# Recognition of WcaF by a designed nanobody

The target was the colanic acid biosynthesis acetyltransferase WcaF from Pseudomonadota.

Target sequence: MLEKNTITDPVFPISFKIKRLIWMVFYLIFFKFSPNFLFSYRAALLRLWGANVSNKARIYPTAKIWWPQNLTMDDLATIGPDVTVYNQGNIKIEESAIISQGAHLCASTHDYNDPLHPLVLAPISIGKNVWVCSEAFIGPNVTLAEGTVVGARAVVSKNTDEWAVYAGNPAKRIKSREWNL

Starting nanobody, numbered sequentially along the chain: QVQLVESGGGSVQAGGSLRLSCAASGNTFRINAMGWFRQGPGKEREGVASIYTGFGATYYTDSVKGRFTISQDNAKNTIYLQMNSLKPEDTAMYFCAGGRSAQGRLRGPPDYDYWGRGTQVTVSS

In silico complex, binder last:
């Protein structure tokens, strides 16, 4: 016999909602309108709020970060202008990976097969030297392997191969990335 | 690669208290929720309490609300279960689990990919 052991409490406690509001206000005052060249300053602000972000990481001021504590960025990892970092789940961006203007990283979903629609935190891992082109969407639970290129406006819902180019919706591998050093 | 190690189980009389601990080690990147499950003799495993470790939201099954408290120490990658006002029906093997969802139905794998070996809790009348 199956008995439901489900917890049906609200998704976010009031205390966390207050912390998020404080972050949103802090972001507006100190982060969003900072000069573009102040990359170390923005990295430091994210670390103040609990992010694991290298001092050499590059985050543009108009990038929207849902919760700094859930963000990891290695050296020279770049989040471009107007990127949405929807990191309810953890997002890790490895060395020299580039997330171009207007891309969307979505690290959560809801289980549509469950009547209670529970929140599922589904981490995104962006490997070294990955290039996520403009306005691409990276879905929950996706690993972009080292060297992946995701074409502009592509929608990636599955893990990728190393050093491969993906395009379209749904994104499919279209060729190898021939990175000539 | 990930290990979950429970401790703090034991025997106690009804009305007593116990505190369970679960330490996570290894690569915890994919652990965004942790929880406690229990399995009594001849019963199916059931969820007890869970937490979204990133923002501290907690959830409880109805039979333990007001008696059990889940908490965390993120610096140590550890969650706790404070069990007060224990009843004989709380007797079970208690398992720590790590995964992706703490809300709604407390489920095994797809939501919880990592499991401890369990710690026994016995509540006598």
């Amino acid at each position: 016999m199956l008995e439901k052991n489900t917890i049906t409490d609200p998704v976010f406690p009031i205390s966390f909602k207050i912390k998020r509001l404080i972050w949103m206000v802090f972001y507006l005052i100190f982060f969003k309108f900072s000069p573009n060249f102040l990359f170390s300053y923005r990295a430091a602000l994210l670390r103040l709020w609990g992010a694991n972000v290298s001092n050499k990481a590059r985050i543009y001021p108009t990038a929207k970060i849902w919760w700094p504590q859930n963000l990891t960025m290695d050296d020279l990892a770049t989040i471009g202008p107007d990127v949405t970092v929807y990191n309810q789940g953890n997002i890790k961006i490895e060395e020299s990976a580039i997330i171009s203007q207007g891309a969307h990283l979505c690290a959560s979903t809801h289980d549509y097969n469950d009547p209670l629609h529970p929140l599922v935190l589904a981490p995104i891992s962006i490997g070294k030297n990955v290039w996520v082109c403009s306005e691409a969407f990276i879905g929950p639970n996706v690993t972009l392997a080292e060297g992946t290129v995701v074409g502009a406006r592509a929608v990636v819902s599955k893990n990728t191969d190393e050093w491969a180019v993906y395009a379209g919706n749904p994104a499919k591998r279209i060729k190898s990335r021939e990175w000539n050093l | 690669q990930v290990q979950l190690v429970e401790s703090g189980g034991g025997s106690v009389q009804a009305g007593g208290s116990l505190r369970l601990s679960c330490a996570a080690s290894g690569n915890t990147f994919r652990i965004n929720a942790m929880g406690w499950f229990r399995q009594g003799p001849g019963k199916e495993r059931e969820g007890v309490a869970s937490i979204y470790t990133g923002f501290g939201a907690t959830y409880y099954t109805d039979s333990v609300k007001g008696r059990f408290t889940i908490s965390q120490d993120n610096a140590k990658n550890t969650i706790y279960l404070q069990m007060n006002s224990l009843k004989p029906e709380d007797t079970a093997m208690y398992f720590c689990a790590g995964g992706r969802s703490a809300q709604g139905r407390l489920r095994g794998p797809p939501d919880y990919d990592y499991w401890g070996r369990g710690t026994q809790v016995t509540v006598s009348s």

Every structure and binding outcome described here came from computation, not from experiment.

## CDR1 and the target surface around N90

Round 1 introduced F29W and R30L into CDR1, after which the binder likely bound tighter. F29 had lain against target N90, I91, K92 and the stretch from P123 to S125. The larger tryptophan kept the backbone hydrogen bond to target N90 but concentrated its packing on K92, whose long aliphatic stem can support an aromatic ring. L30 gave up the arginine's hydrogen bonds to target N141 and T143 and only grazed P123.

Next door, binder I31 gained a backbone hydrogen bond to target N90. A better-seated loop may have outweighed the lost contacts, though neither mutation was tested alone. Both were kept in the current lead, the best design so far.

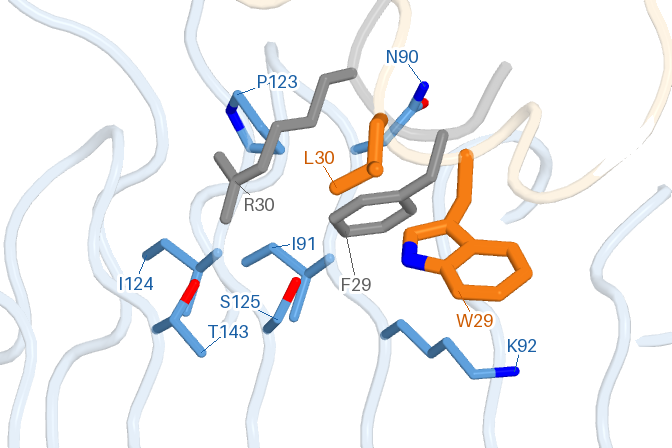
F29W and R30L near target N90, K92, P123 and T143, with old side chains in gray, new ones in orange and target residues in blue. The close-ups each come from a single predicted structure, whose polar contacts are dashed; some don't hold up in repeat predictions, and the text doesn't count them.

## CDR2, CDR3 and the patch around target L121

Round 2 combined G54D in CDR2 with Q103Y in CDR3, and the variant was expected to fall far short of the current lead. G54 had sat loosely beside target F16, W67, Q69 and N70, whereas the aspartate pressed against N70. Y103 exchanged the glutamine's contact with target V120 for V11, L119 and L121.

The whole pose shifted, and binder N32 lost a hydrogen bond to target N90. A carboxylate beside a partly aromatic patch may have been costly to shield from water, or the tyrosine may have displaced the binder. Neither mutation was retained.

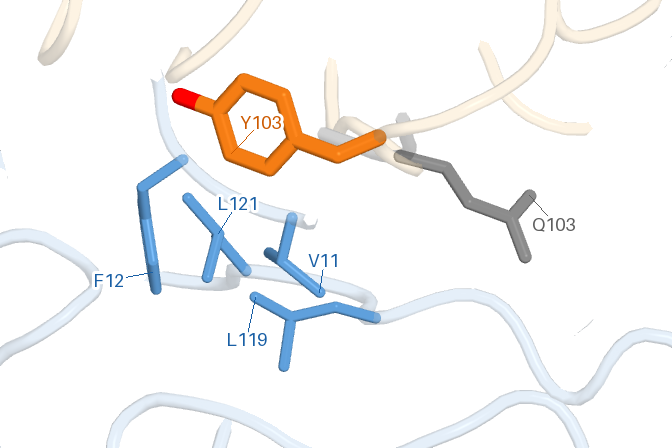
Q103Y beside target V11, F12, L119 and L121, with the old binder laid onto the new pose.

In round 3, applying F55N and S101L to the current lead favored binding in the prediction. In CDR2, F55 had reached target F12, F16, W66, Q88 and L121, while the smaller asparagine touched only the two phenylalanines. In CDR3, S101 had merely skirted target V120 to A122, and the leucine now rested on A122 and N141.

The added nonpolar surface at 101 offered a plausible explanation, although the two effects were not separated. The large ring at 55 was evidently dispensable in this pairing. Both mutations were carried forward.

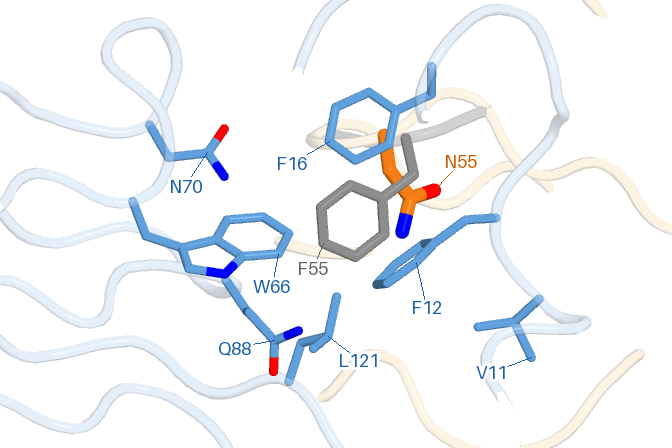
F55N among target F12, F16, W66, Q88 and L121.

Round 4 brought W29Y and G54M, which seemed to diminish predicted affinity sharply. The tyrosine preserved what W29 did in the current lead, hydrogen bonding to target N90 and S125 and packing on K92, and it also leaned on S125. Methionine extended from the former glycine site to target F12, F16 and N70, and binder N55 picked up target P13.

These richer contacts did not explain the decline. Together with round 2, the result hinted that position 54 poorly accommodated a projecting side chain, though a second mutation was present each time. The current lead stood.

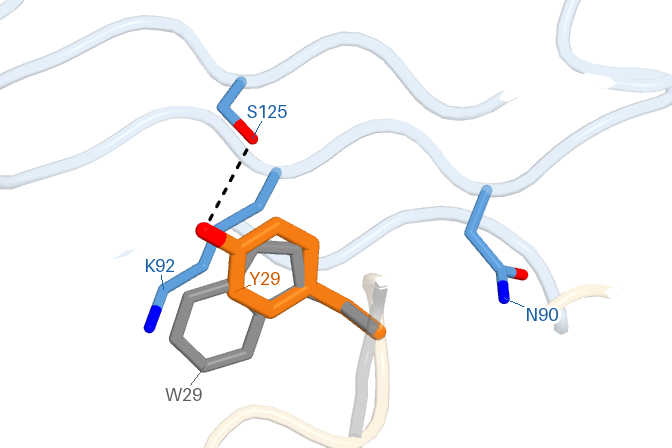
W29Y beside target N90, K92 and S125.

Round 5 placed Q103R and G108T in CDR3, and this variant probably bound the target better. Arginine lay against target V120 just as glutamine had, a contact either can make through its methylene groups. Neither glycine nor threonine at 108 had a lasting contact with the target.

The contacts therefore left the gain unexplained. Threonine might have restrained the loop, since it allows fewer backbone conformations than glycine. Both mutations joined the current lead.

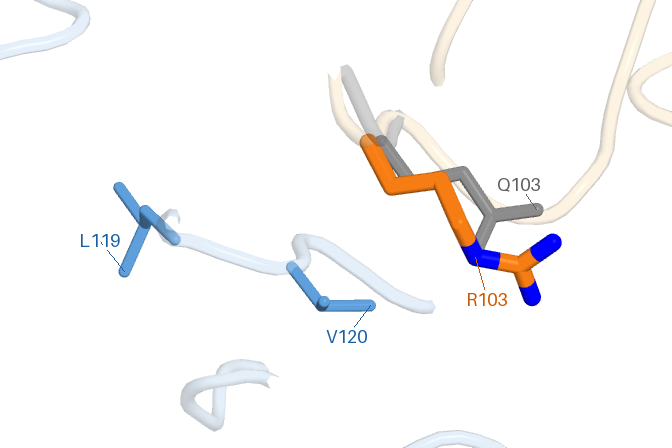
Q103R next to target L119 and V120.

Round 6 tried G54P, L101Y, R107L and P110E together, and modelled binding rose. Where G54 had only brushed the target, proline settled against target G89 and L121. Its compact ring supplies nonpolar surface close to the backbone and restricts the loop, which might suit a site where aspartate and methionine had fared poorly.

Y101 kept the leucine's contacts with target A122 and N141, extended to V120 and formed a hydrogen bond with N141. A ring tipped with a hydroxyl is a natural match for such a mixed surface. Binder N32 also came to rest on target A122. Positions 107 and 110 had no persistent target contact before or after. Positions 54 and 101 were thus the likelier contributors, but all four mutations were adopted as a set.

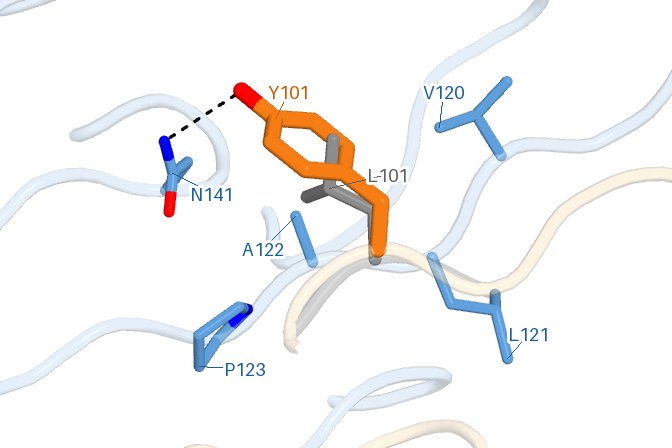
L101Y against target V120, L121, A122, P123 and N141.

In round 7, after A57P in CDR2 and A102Y in CDR3, the binder likely bound much more loosely. P57 pressed on target P13, which the alanine had scarcely reached. Y102 retained both the backbone-to-backbone hydrogen bond and the packing that A102 made with target L121.

The surroundings changed, however. Binder P54 lost target G89 and L121, N32 moved from target A122 to G89, and Y52 gained contacts with target F12 and the Q88 backbone. A bulky ring at a site of close backbone pairing may have pushed the neighboring loops aside, or the added proline may have reshaped CDR2. The variant was set aside.

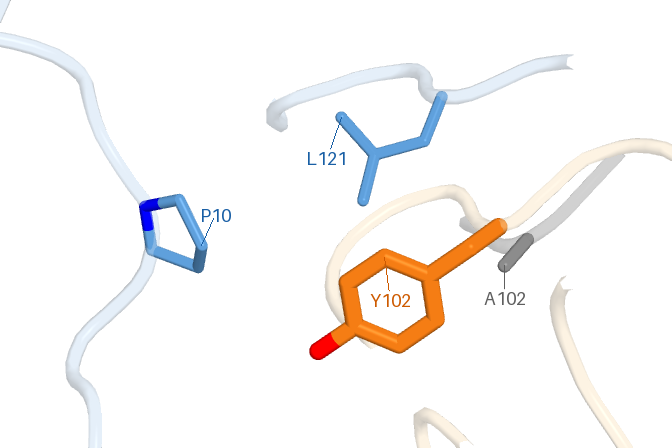
A102Y with target P10 and L121.

## The loop contacts from target G89 to N141

Given P54G and R100V in round 8, the variant was expected to bind less well than the current lead. The restored glycine made a backbone hydrogen bond to target W67 but surrendered the proline's packing on G89 and L121. In CDR3, valine still touched target P123 but could not reproduce the hydrogen bond from R100 to target N141.

CDR1 also loosened, with W29 losing its hydrogen bond to target S125, L30 leaving P123 and N32 leaving A122. Either mutation could have been responsible, and neither was kept.

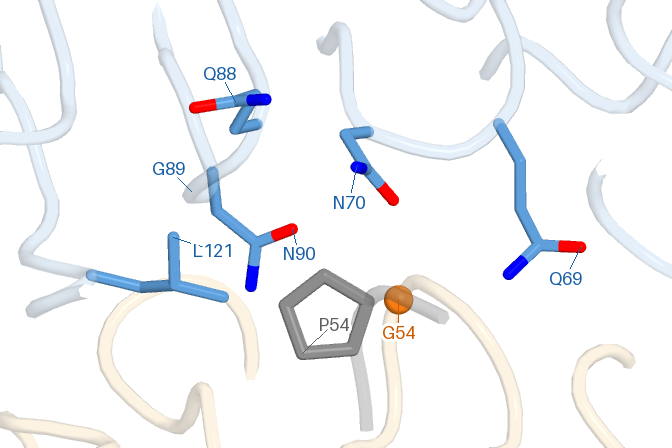
P54G near target Q69, N70, Q88, G89, N90 and L121.

In round 9, the pair L30E and Y52N was predicted to be roughly neutral for binding. L30 in CDR1 had rested on target P123, and Y52 in CDR2 on target L121, while their polar replacements only skimmed those residues. Binder W29 traded its hydrogen bond with target S125 for packing, and N32 slid from target A122 to L121.

Unless opposing effects cancelled, neither the leucine nor the tyrosine contributed much, perhaps because other binder residues already covered P123 and L121. The current lead remained unchanged.

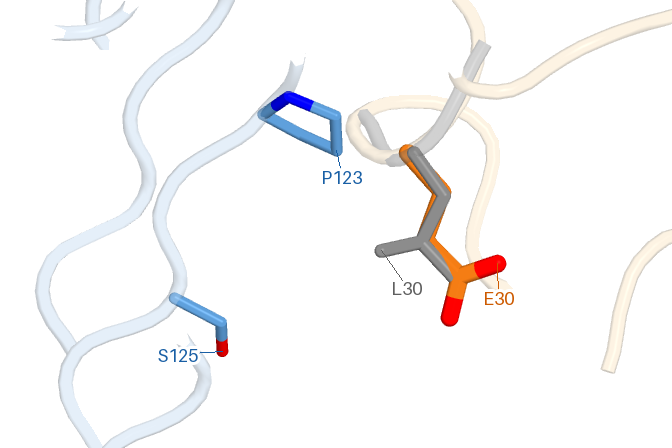
L30E near target P123 and S125.

Round 10 paired I31Y with R100Q, which seemed to cut computed affinity severely. No reliable bound arrangement emerged, so the new contacts were unknown. In the current lead, I31 held target N90 through its backbone, and R100 lay on target P123 while hydrogen bonding to N141.

Glutamine can form hydrogen bonds but lacks arginine's reach and charge, and a tyrosine at 31 might have disturbed the seating of CDR1. Both mutations were discarded.

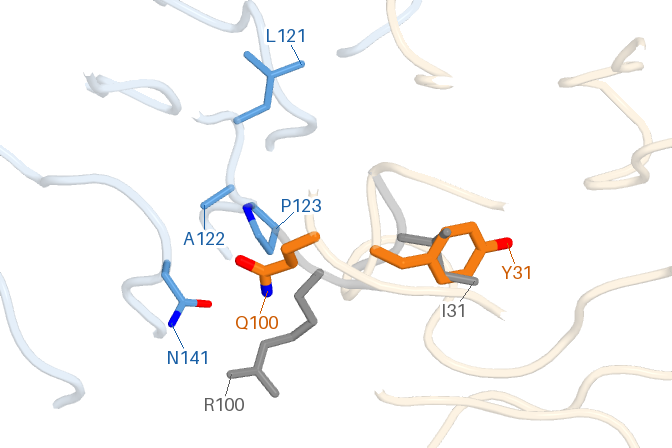
R100Q and I31Y near target L121, A122, P123 and N141, with the variant laid onto the earlier design's pose.

The variant of round 11, carrying R100L and A102S, probably bound far worse. It too could not be placed on the target with confidence. Leucine had no side-chain donor to replace the bond from R100 to target N141, and serine put a hydroxyl where the methyl group of A102 had met target L121.

Serine is small, so bulk alone was an unlikely explanation at 102. If that position contributed, its nonpolar character presumably mattered too. The current lead was retained.

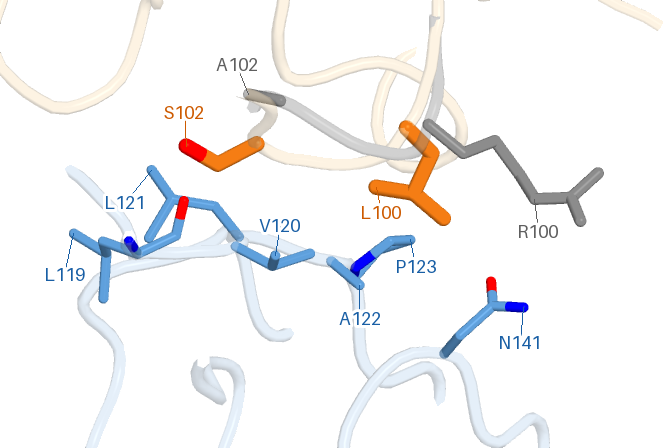
R100L and A102S near target L119 to P123 and N141, with the variant laid onto the earlier design's pose.

Round 12 tested L30I with P54G, and binding dropped in the model. Isoleucine made only glancing contact with target N90 and P123. Glycine again exchanged the proline's packing on target G89 and L121 for a backbone hydrogen bond to W67.

As in round 8, binder W29 lost its hydrogen bond to target S125 and N32 left target A122, although both had also happened in round 9 with little predicted cost. The shared loss of proline, together with the apparent tolerance of position 30, pointed to P54 as the more important residue. Neither mutation was adopted.

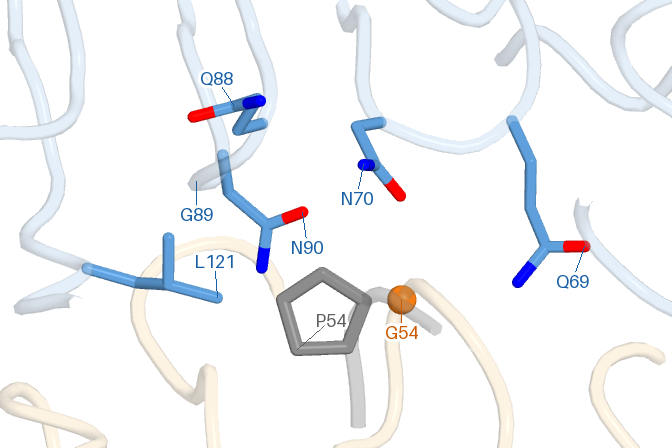
P54G with target Q69, N70, Q88, G89, N90 and L121.

## CDR3 along the target strand from L119 to L121

In round 13, A102L and R103Q strongly disfavored binding in the prediction. The variant's position on the target was too uncertain to assign contacts. A102 had paired its backbone with target L121, and R103 had lain on target V120.

Glutamine had already occupied 103 in earlier leads and touched the same valine, so suspicion fell more on the leucine. Its branched side chain may not have fitted where the two backbones met. The current lead stayed in place.

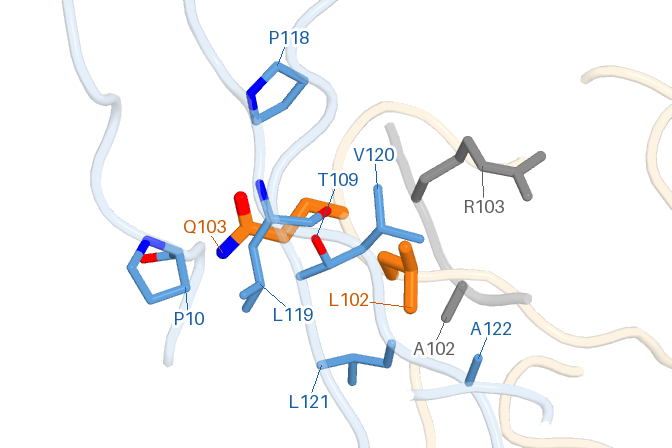
A102L and R103Q near target P10, T109 and P118 to A122, with the variant laid onto the earlier design's pose.

Round 14 combined Y59S with A102L, which appeared to weaken predicted affinity greatly. Again no dependable complex was obtained. Y59 in CDR2 had only lightly touched target V11 in the current lead, so shortening it removed little direct contact.

A similar result with two different partner mutations strengthened the inference that leucine was unsuitable opposite target L121, although A102L was never tested alone. The variant was not carried forward.

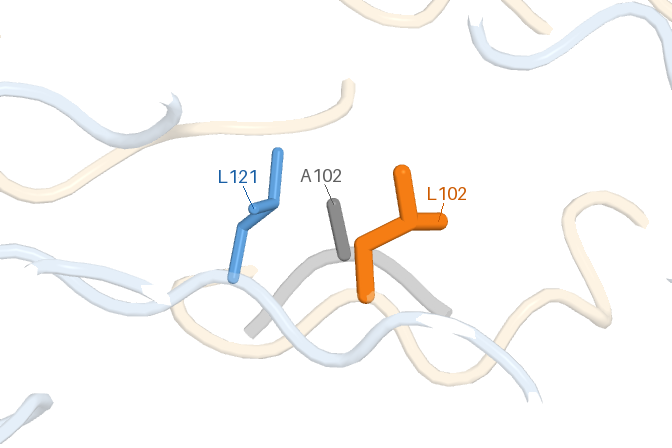
A102L beside target L121.

The round 15 variant, with N32R, G56D, R100N and Y101H, probably bound much worse. It had no trustworthy placement on the target. In the current lead, N32 bonded to the backbone of target N90 and touched A122, G56 just reached target P13, and R100 and Y101 both hydrogen bonded to target N141.

Arginine could have crowded position 32, and aspartate added charge near a nonpolar residue. The shorter asparagine and histidine might no longer have reached target N141. These possibilities could not be separated, and all four mutations were dropped.

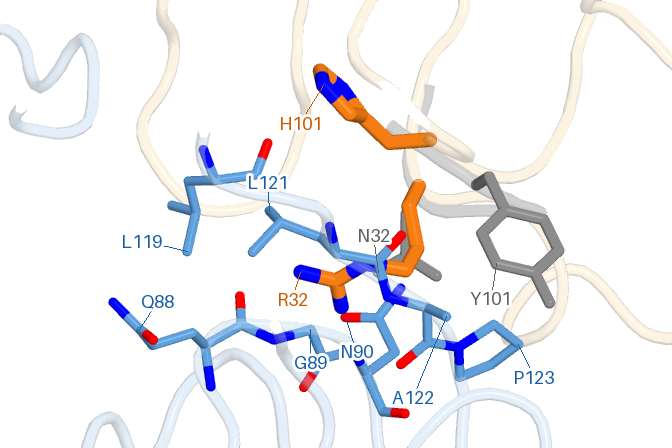
N32R and Y101H near target Q88 to N90, L119 and L121 to P123, with the variant laid onto the earlier design's pose.

## The interface as a whole

The best design was the lead from round 6, carrying F29W, R30L, G54P, F55N, S101Y, Q103R, R107L, G108T and P110E relative to the start. It was predicted to bind far better than the starting nanobody, with a confidently modelled interface.

Final sequence: QVQLVESGGGSVQAGGSLRLSCAASGNTWLINAMGWFRQGPGKEREGVASIYTPNGATYYTDSVKGRFTISQDNAKNTIYLQMNSLKPEDTAMYFCAGGRYARGRLLTPEDYDYWGRGTQVTVSS

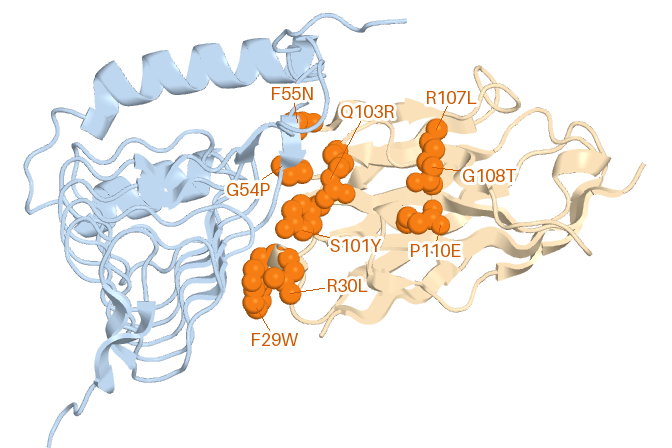
The whole final complex, with the target in pale blue, the binder in pale orange and side chains that differ from the start as orange spheres.

The predictions favored a binder whose CDR3 followed target V120 to P123 and reached N141. That meant a small nonpolar alanine at 102, pairing backbones with target L121, flanked by Y101 for packing and hydrogen bonding and R103 against target V120. At 100, the long, hydrogen-bonding arginine was preferred in every comparison.

In CDR1, they favored tryptophan at 29 against target K92, with the backbones of 29 and 31 and the small polar N32 holding target N90. In CDR2, they favored a compact proline at 54 against target G89 and L121, while asparagine sufficed at 55 beside target F12 and F16. Positions 30 and 52 appeared more forgiving.

The predictions argued against larger or polar residues at 102, shorter ones at 100, and aspartate, methionine or a return to glycine at 54, although each was tested only alongside other mutations. Added contacts did not in themselves improve predicted binding, and the favored designs kept a close fit around target N90, L121 and N141.